Engineer: This site asks a binder to cover exposed hydrophobic side chains while accommodating the acidic residues around them. The target is a bacterial BrnT family toxin: MEFEWDSLKDQGNIKKHGISFDDAMQVFNDIHAIIIPDDRFDYQEDRFIITGEIMGRIHVVAYCERENNITRIISARKATRREVKRYANS

The starting binder is a nanobody: QVQLQESGGGLVQAGGSLRLSCKASGIILSDYLTTWYRQAPGKERELVALIGPGGHPYTVDSVKGRFTISRDNVQNTVYLEMNNLKPEDTAVYYCNARNYGLNARYWGQGTQVTVSS

Predicted complex (target, then binder):
């Protein structure tokens, strides 16, 4: 198993943003995705933001790396217009 | 056998420049997220810069304007150009390559950078 997540956060993400973390995993197949560190706060773990395509639309997925090469999905949402433009222009 | 080989470290005076190289064999770096980390004695390893498979670069704020990451796909090598070096840049610098689709991760052995005042 390469991915993990909190099932309650997944349910909340579906309710709030209309996307499951199971679907959000597809962003990691986008070879044009933009990845940056998420350094907005002093997290106890390294966090990253990946911007890429899921089912024909650009999304923004927050994640972190866990031991044994497991990737933990934290949140997922549709990209804003500005984020879509940045993805398209990269 | 996958290998990442860092080179280009050394001793340099403050204000000087170095270019680090991470040459890969056994993988093609344009398929990987390539990240430079550094670790000073007694400190945790910290991210310095990264470049995605598509070539989009990023540097952290503490080195922005001084460090530049780039990739040469012909040489299968990622570079870290370090200018205006400061004593606080002293660390072992490590190259990391990550592919999420393959669930692959590789590390180099590191190269020492020492900046004297």
């Amino acid at each position: 198993m390469e991915f993990e997540w909190d099932s309650l956060k997944d349910q909340g993400n579906i309710k709030k943003h209309g996307i499951s973390f199971d679907d959000a995993m597809q962003v990691f197949n986008d070879i044009h995705a933009i990845i940056i560190p998420d350094d907005r706060f002093d997290y106890q773990e390294d966090r990253f933001i990946i911007t890429g395509e899921i089912m024909g639309r650009i999304h923004v997925v927050a994640y972190c790396e866990r031991e044994n090469n497991i990737t933990r999905i934290i949140s997922a949402r549709k990209a804003t217009r500005r984020e879509v433009k940045r993805y398209a222009n990269s | 056998q996958v290998q990442l080989q860092e080179s280009g470290g050394g001793l340099v005076q403050a204000g000087g420049s170095l270019r680090l190289s991470c040459k890969a064999s056994g993988i093609i770096l344009s398929d990987y997220l390539t990240t430079w980390y550094r670790q000073a004695p007694g400190k945790e390893r910290e991210l310095v810069a990264l470049i995605g498979p598509g070539g989009h670069p990023y540097t952290v704020d503490s080195v922005k304007g001084r460090f530049t990451i780039s990739r040469d796909n012909v040489q299968n090598t990622v570079y870290l150009e370090m200018n205006n070096l400061k004593p606080e840049d002293t660390a072992v610098y490590y190259c990391n390559a990550r592919n999420y689709g393959l669930n692959a991760r590789y590390w180099g052995q590191g190269t020492q950078v020492t900046v004297s005042s």

Analyst: Structures and binding changes here are all computed, with nothing measured in a lab. Numbering is sequential along each chain, not by an antibody scheme. The nanobody's CDR1, CDR2 and framework meet the target's strand residues I34 to P37 and F48, while CDR3 reaches the target's F28, Y63 and E65.

Engineer: The binder's G101, in CDR3, only grazes the target's E2. What is the expected affinity change for G101→I?

Analyst: A predicted increase, so this becomes the running best. Isoleucine rests against the target's helical F28 and N29, probably covering surface that glycine leaves bare. The binder's Y58 loses a hydrogen bond to the target's D39 in this model.

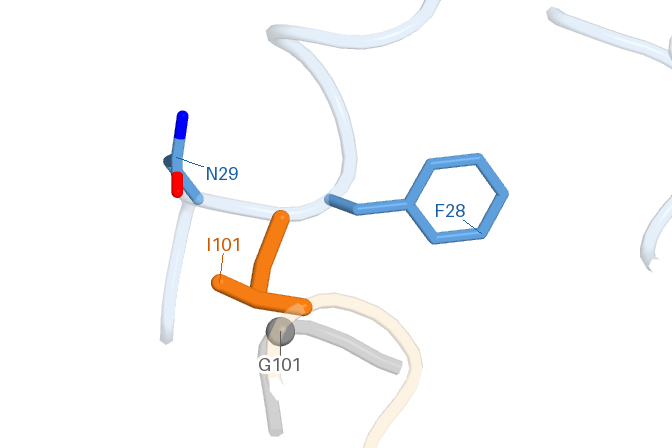
G101→I beside the target's F28 and N29, with the old side chain gray, the new one orange and target residues blue. The close-ups each come from a single predicted structure, whose polar contacts are dashed; the text goes by what most predictions agree on, which may be fewer bonds.

Engineer: The binder's L50, in CDR2, contacts the target's F48. Would L50→K be a step backward?

Analyst: Yes, predicted binding worsens sharply, and the complex cannot be placed reliably. The likely problem is burying a charge in a hydrophobic patch.

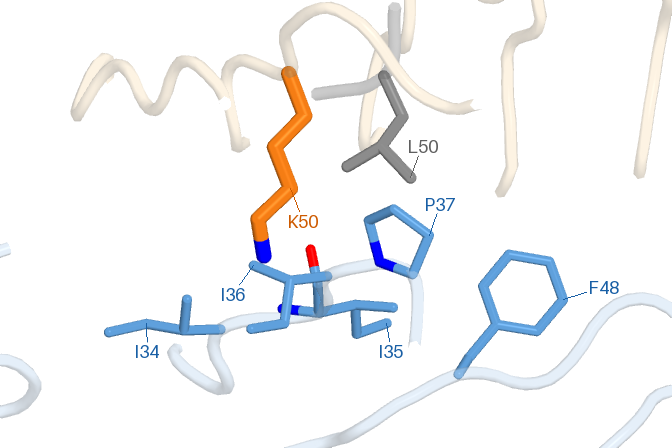
L50→K with the target's I34 to P37 and F48.

Engineer: The binder's Y100, in CDR3, lies against the target's F28, Y63, E65 and T71 and hydrogen-bonds to Y63 and E65. Does Y100→R impair binding?

Analyst: Yes, severely in the prediction, which gives no trustworthy binding geometry. Arginine could in principle pair with the target's E65, but a flexible, charged chain is probably a poor substitute for a ring that both fills space and presents a hydroxyl.

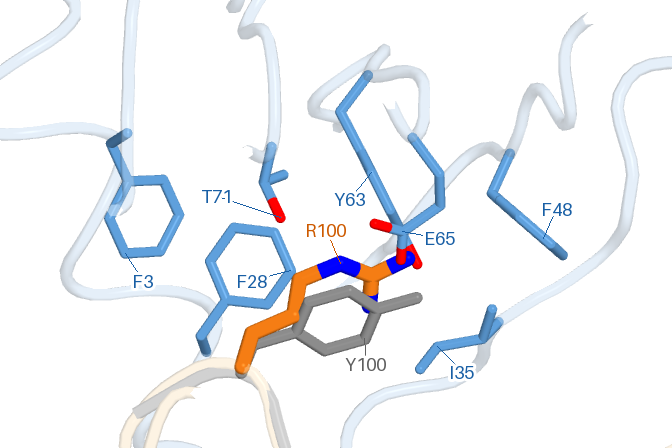
Y100→R laid onto the earlier design's pose, with the target's F28, Y63 and E65.

Engineer: At that same tyrosine, evaluate Y100→L: better binder, worse binder, or equivalent?

Analyst: A much worse binder as modelled, again without a dependable pose. Hydrophobicity alone seems insufficient. Both substitutions remove the ring and the hydroxyl together, so they cannot tell us which matters more.

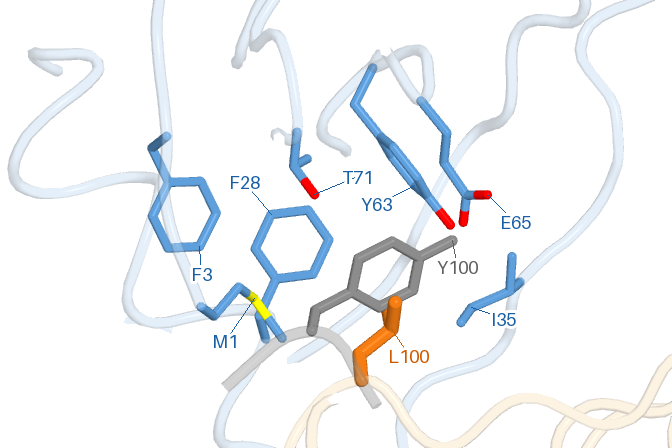
Y100→L among the target's F28, I35, Y63 and E65.

Engineer: The binder's L33, in CDR1, touches the target's I35. Is L33→F an improvement or a regression over the running best?

Analyst: A large predicted regression. Phenylalanine still touches I35, but the binder's L50 shifts from the target's F48 to I35, and the binder's Y100 leaves the target's T71. The larger ring may disturb how its neighbors sit.

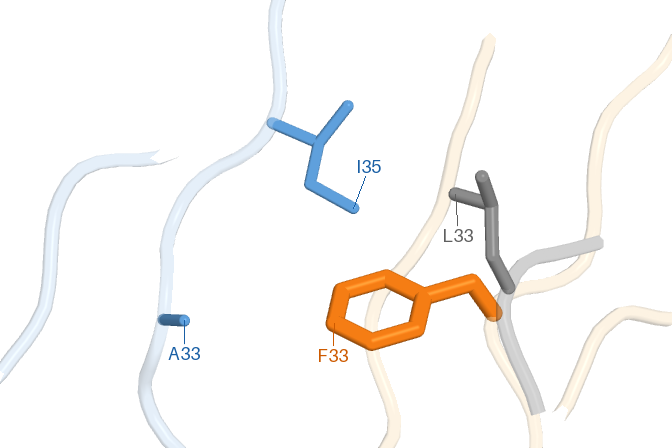
L33→F next to the target's A33 and I35.

Engineer: The binder's N103, in CDR3, contacts the target's E2. What affinity change is expected for N103→K?

Analyst: A steep computed decrease, even though lysine forms a salt bridge with E2. The binder's R105 loses its hydrogen bond to the target's N69, but the contacts hardly explain so large a drop.

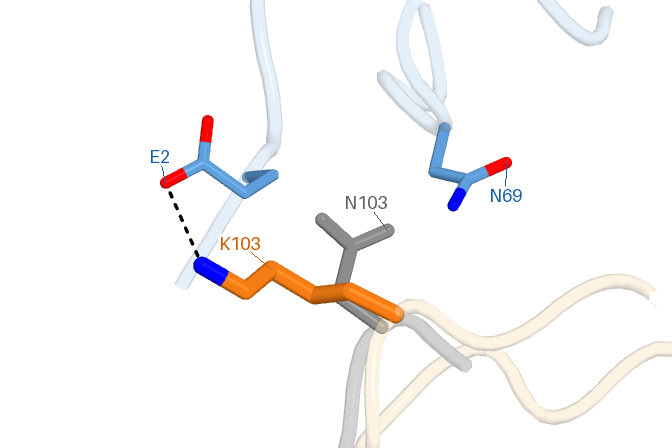
N103→K near the target's E2 and N69.

Engineer: The binder's G52, in CDR2, has no consistent contact with the target. Would G52→N set us back?

Analyst: No, it is a predicted step forward, and the running best now carries G101→I/G52→N. Asparagine nestles against the target's I34 and I35 and hydrogen-bonds to the I35 backbone, plausibly satisfying an exposed strand edge.

Other contacts rearrange too. The binder's Y100 trades the target's T71 for I35, and its N103 gains a backbone hydrogen bond to the target's N69. The binder's I101 slips off the target's F28, and its G54 loses a backbone hydrogen bond with the target's I31.

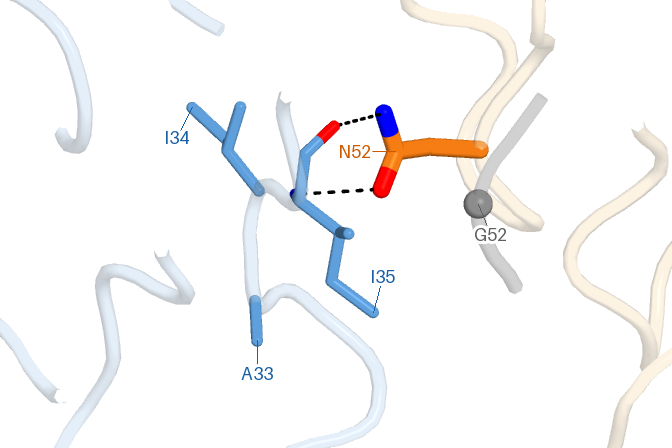
G52→N along the target's A33, I34 and I35.

Engineer: The binder's H56, also in CDR2, leans on the target's I34. Does H56→N weaken binding?

Analyst: No, predicted binding is left intact, and the running best keeps histidine. Asparagine also touches I34, suggesting this contact does not need a ring.

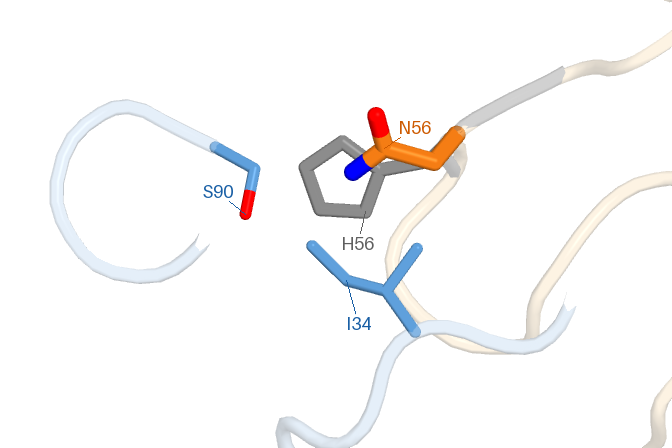
H56→N with the target's I34 and S90.

Engineer: With N52 in place, the binder's L33 still contacts the target's I35. Is L33→F on this background better, worse or equivalent?

Analyst: Far worse again in the prediction. The ring touches the target's A33 and I35, and the binder's N52 and P53 pick up contacts nearby. But the binder's L50 leaves the target's P37 and F48 for I35, and its framework L47 also loses F48. Extra contacts at one end of the patch seem to come at the other end's expense.

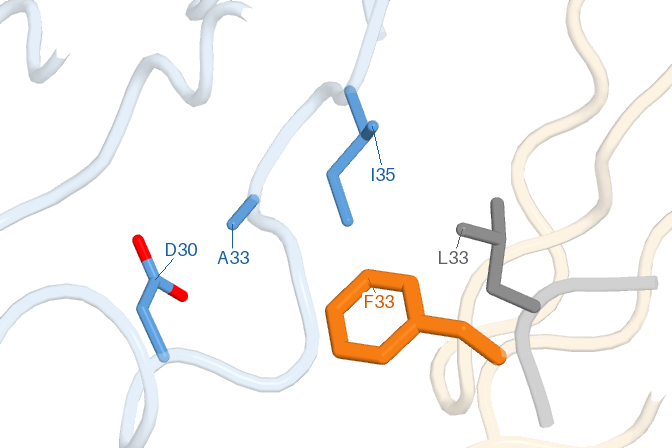
L33→F with the target's D30, A33 and I35.

Engineer: Replacing that same leucine beside the target's I35, is L33→Y an improvement or a regression?

Analyst: A major predicted regression. Tyrosine keeps the I35 contact and hydrogen-bonds to the backbone of the target's D30. Yet the binder's L50 again leaves the target's P37 and F48, and its N52 loses contact with the target's I34. Aromatic bulk is the likely common problem, and an added hydrogen bond does not offset it.

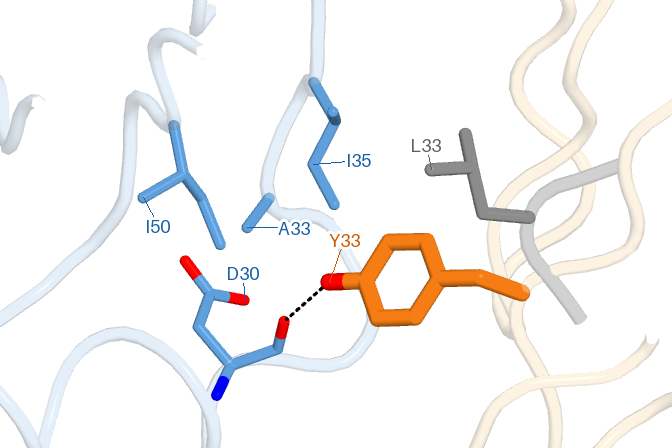
L33→Y near the target's D30, A33 and I35.

Engineer: The binder's N52 touches the target's I34 and I35 and bonds to the I35 backbone. How is affinity expected to change with N52→V?

Analyst: The prediction is a decrease. Valine keeps only the side-chain contact with I35 and has no polar group to make the bond. The binder's G54 regains its bond with the target's I31, but the binder's L50 comes off the target's P37 and F48. Since asparagine outperforms both glycine and valine, its amide probably matters beyond filling space.

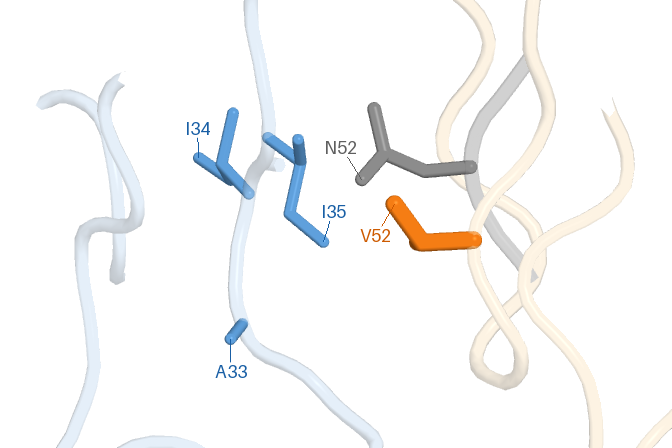
N52→V along the target's A33, I34 and I35.

Engineer: The binder's I101 now rests on the target's N29. Would I101→L be a step backward?

Analyst: No, more like standing still in predicted binding, so isoleucine stays. Leucine reaches the target's F28 as well as N29, and either aliphatic shape seems to serve. The binder's N103 loses its backbone bond to the target's N69, and its L50 loses the target's F48, so that F48 contact alone is unlikely to explain the earlier drops.

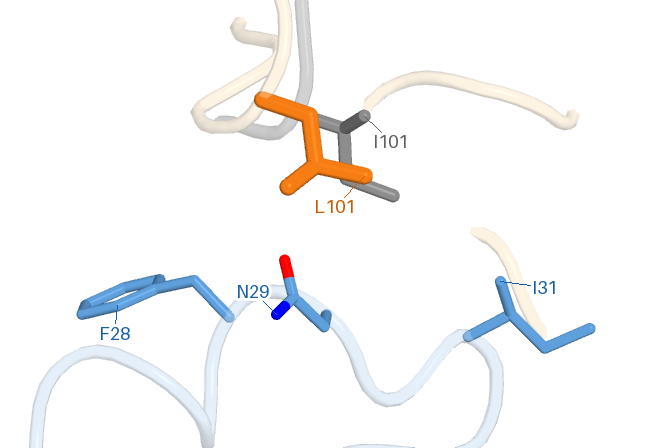
I101→L beside the target's F28, N29 and I31.

Engineer: The binder's N103 contacts the target's E2 and makes a backbone hydrogen bond to N69. Does N103→R impair binding?

Analyst: Yes, modelled binding is impaired. Arginine keeps both interactions and adds the target's M1, while the binder's L50 loses the target's F48. These contacts give no clear explanation. Taken with lysine, the result suggests that long, positive side chains suit this spot poorly despite the nearby acid.

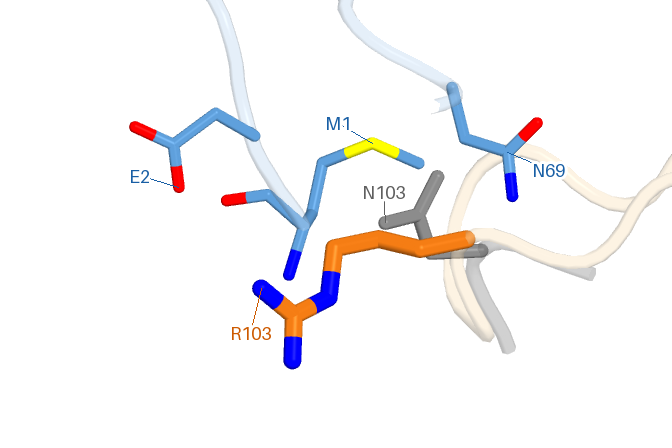
N103→R with the target's M1, E2 and N69.

Engineer: The binder's R105, in CDR3, forms a salt bridge with the target's E65. Does R105→Y make a better, worse or equivalent binder?

Analyst: A worse binder, by prediction. Tyrosine settles against the target's N69, and the binder's R98 gains packing with E65. Neither seems to compensate for the lost charge pair.

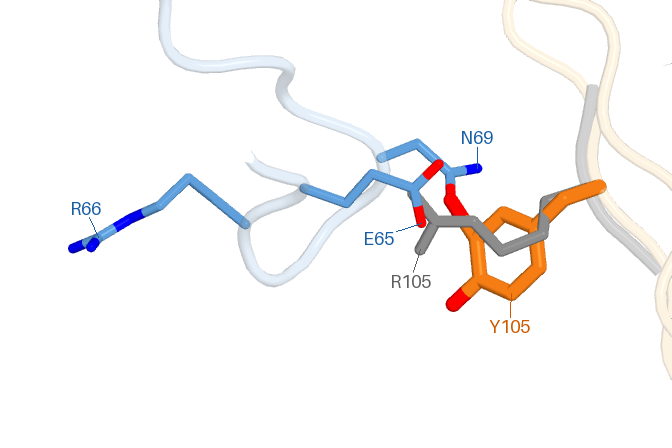
R105→Y near the target's E65, R66 and N69.

Engineer: In the running best, the binder's L50 contacts the target's P37 and F48. Is L50→F an improvement or a regression?

Analyst: A large computed regression. The ring spreads over the target's I35, I36 and P37 but misses F48. The binder's L47 loses the target's P37 and F48, and its Y58 loses the target's I36, although its I101 regains the target's F28. Phenylalanine probably crowds out its neighbors, so size appears to matter here as well as hydrophobicity.

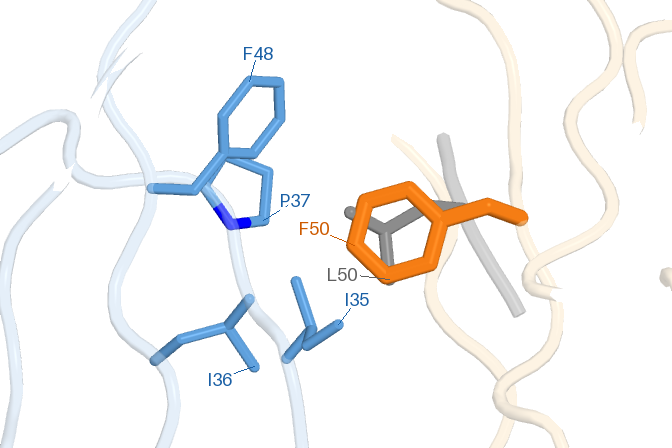
L50→F against the target's I35, I36, P37 and F48.

Engineer: Returning to the binder's H56, against the target's I34, what affinity change is expected for H56→T?

Analyst: None to speak of in the prediction, and histidine stays. Threonine maintains the I34 contact, as asparagine does, so this position appears tolerant.

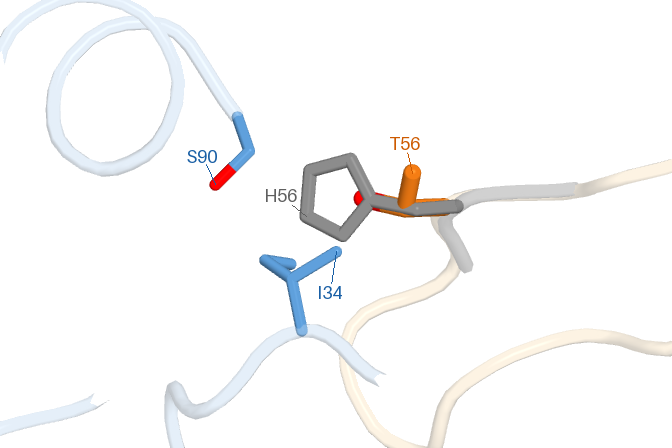
H56→T with the target's I34 and S90.

Engineer: Which design is best overall?

Analyst: The one carrying G101→I/G52→N. It is predicted to bind far better than the starting nanobody, with a confidently modelled interface.

Its sequence is: QVQLQESGGGLVQAGGSLRLSCKASGIILSDYLTTWYRQAPGKERELVALINPGGHPYTVDSVKGRFTISRDNVQNTVYLEMNNLKPEDTAVYYCNARNYILNARYWGQGTQVTVSS

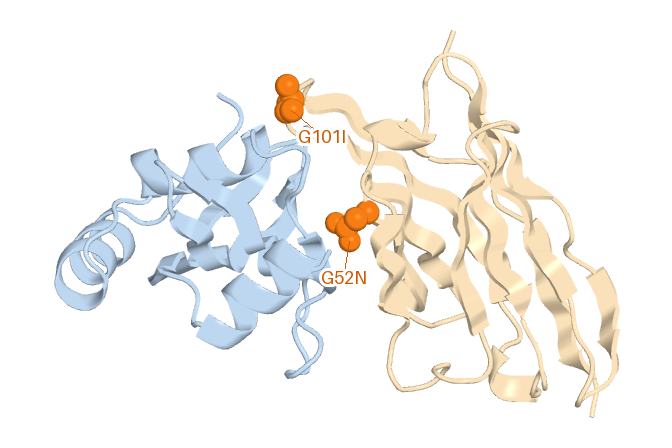
The whole final complex, with the target pale blue, the binder pale orange and the side chains that differ from the start as orange spheres.

Engineer: What does this target want from a binder?

Analyst: Along the target's I34 to P37 and F48, the predictions favor leucine at binder positions 33 and 50, plus asparagine at 52 to bond with the strand backbone. The binder's L47 and Y58 complete that patch, with Y58 bonded to the target's D39 in the final model, though neither is varied. Binder position 56 accepts histidine, asparagine or threonine.

In CDR3, they favor tyrosine at 100, combining packing with hydrogen bonds to the target's Y63 and E65, and isoleucine or leucine at 101 against the target's helix. They also favor keeping asparagine at 103 and arginine at 105, which pairs with the target's E65 alongside the binder's untested R98.

They disfavor aromatic rings at binder positions 33 and 50, lysine at 50, valine at 52, arginine or leucine at 100, long positive side chains at 103, and giving up the salt bridge at 105. The predicted gains come from giving side chains to two glycines near the target while keeping the residues that already fit.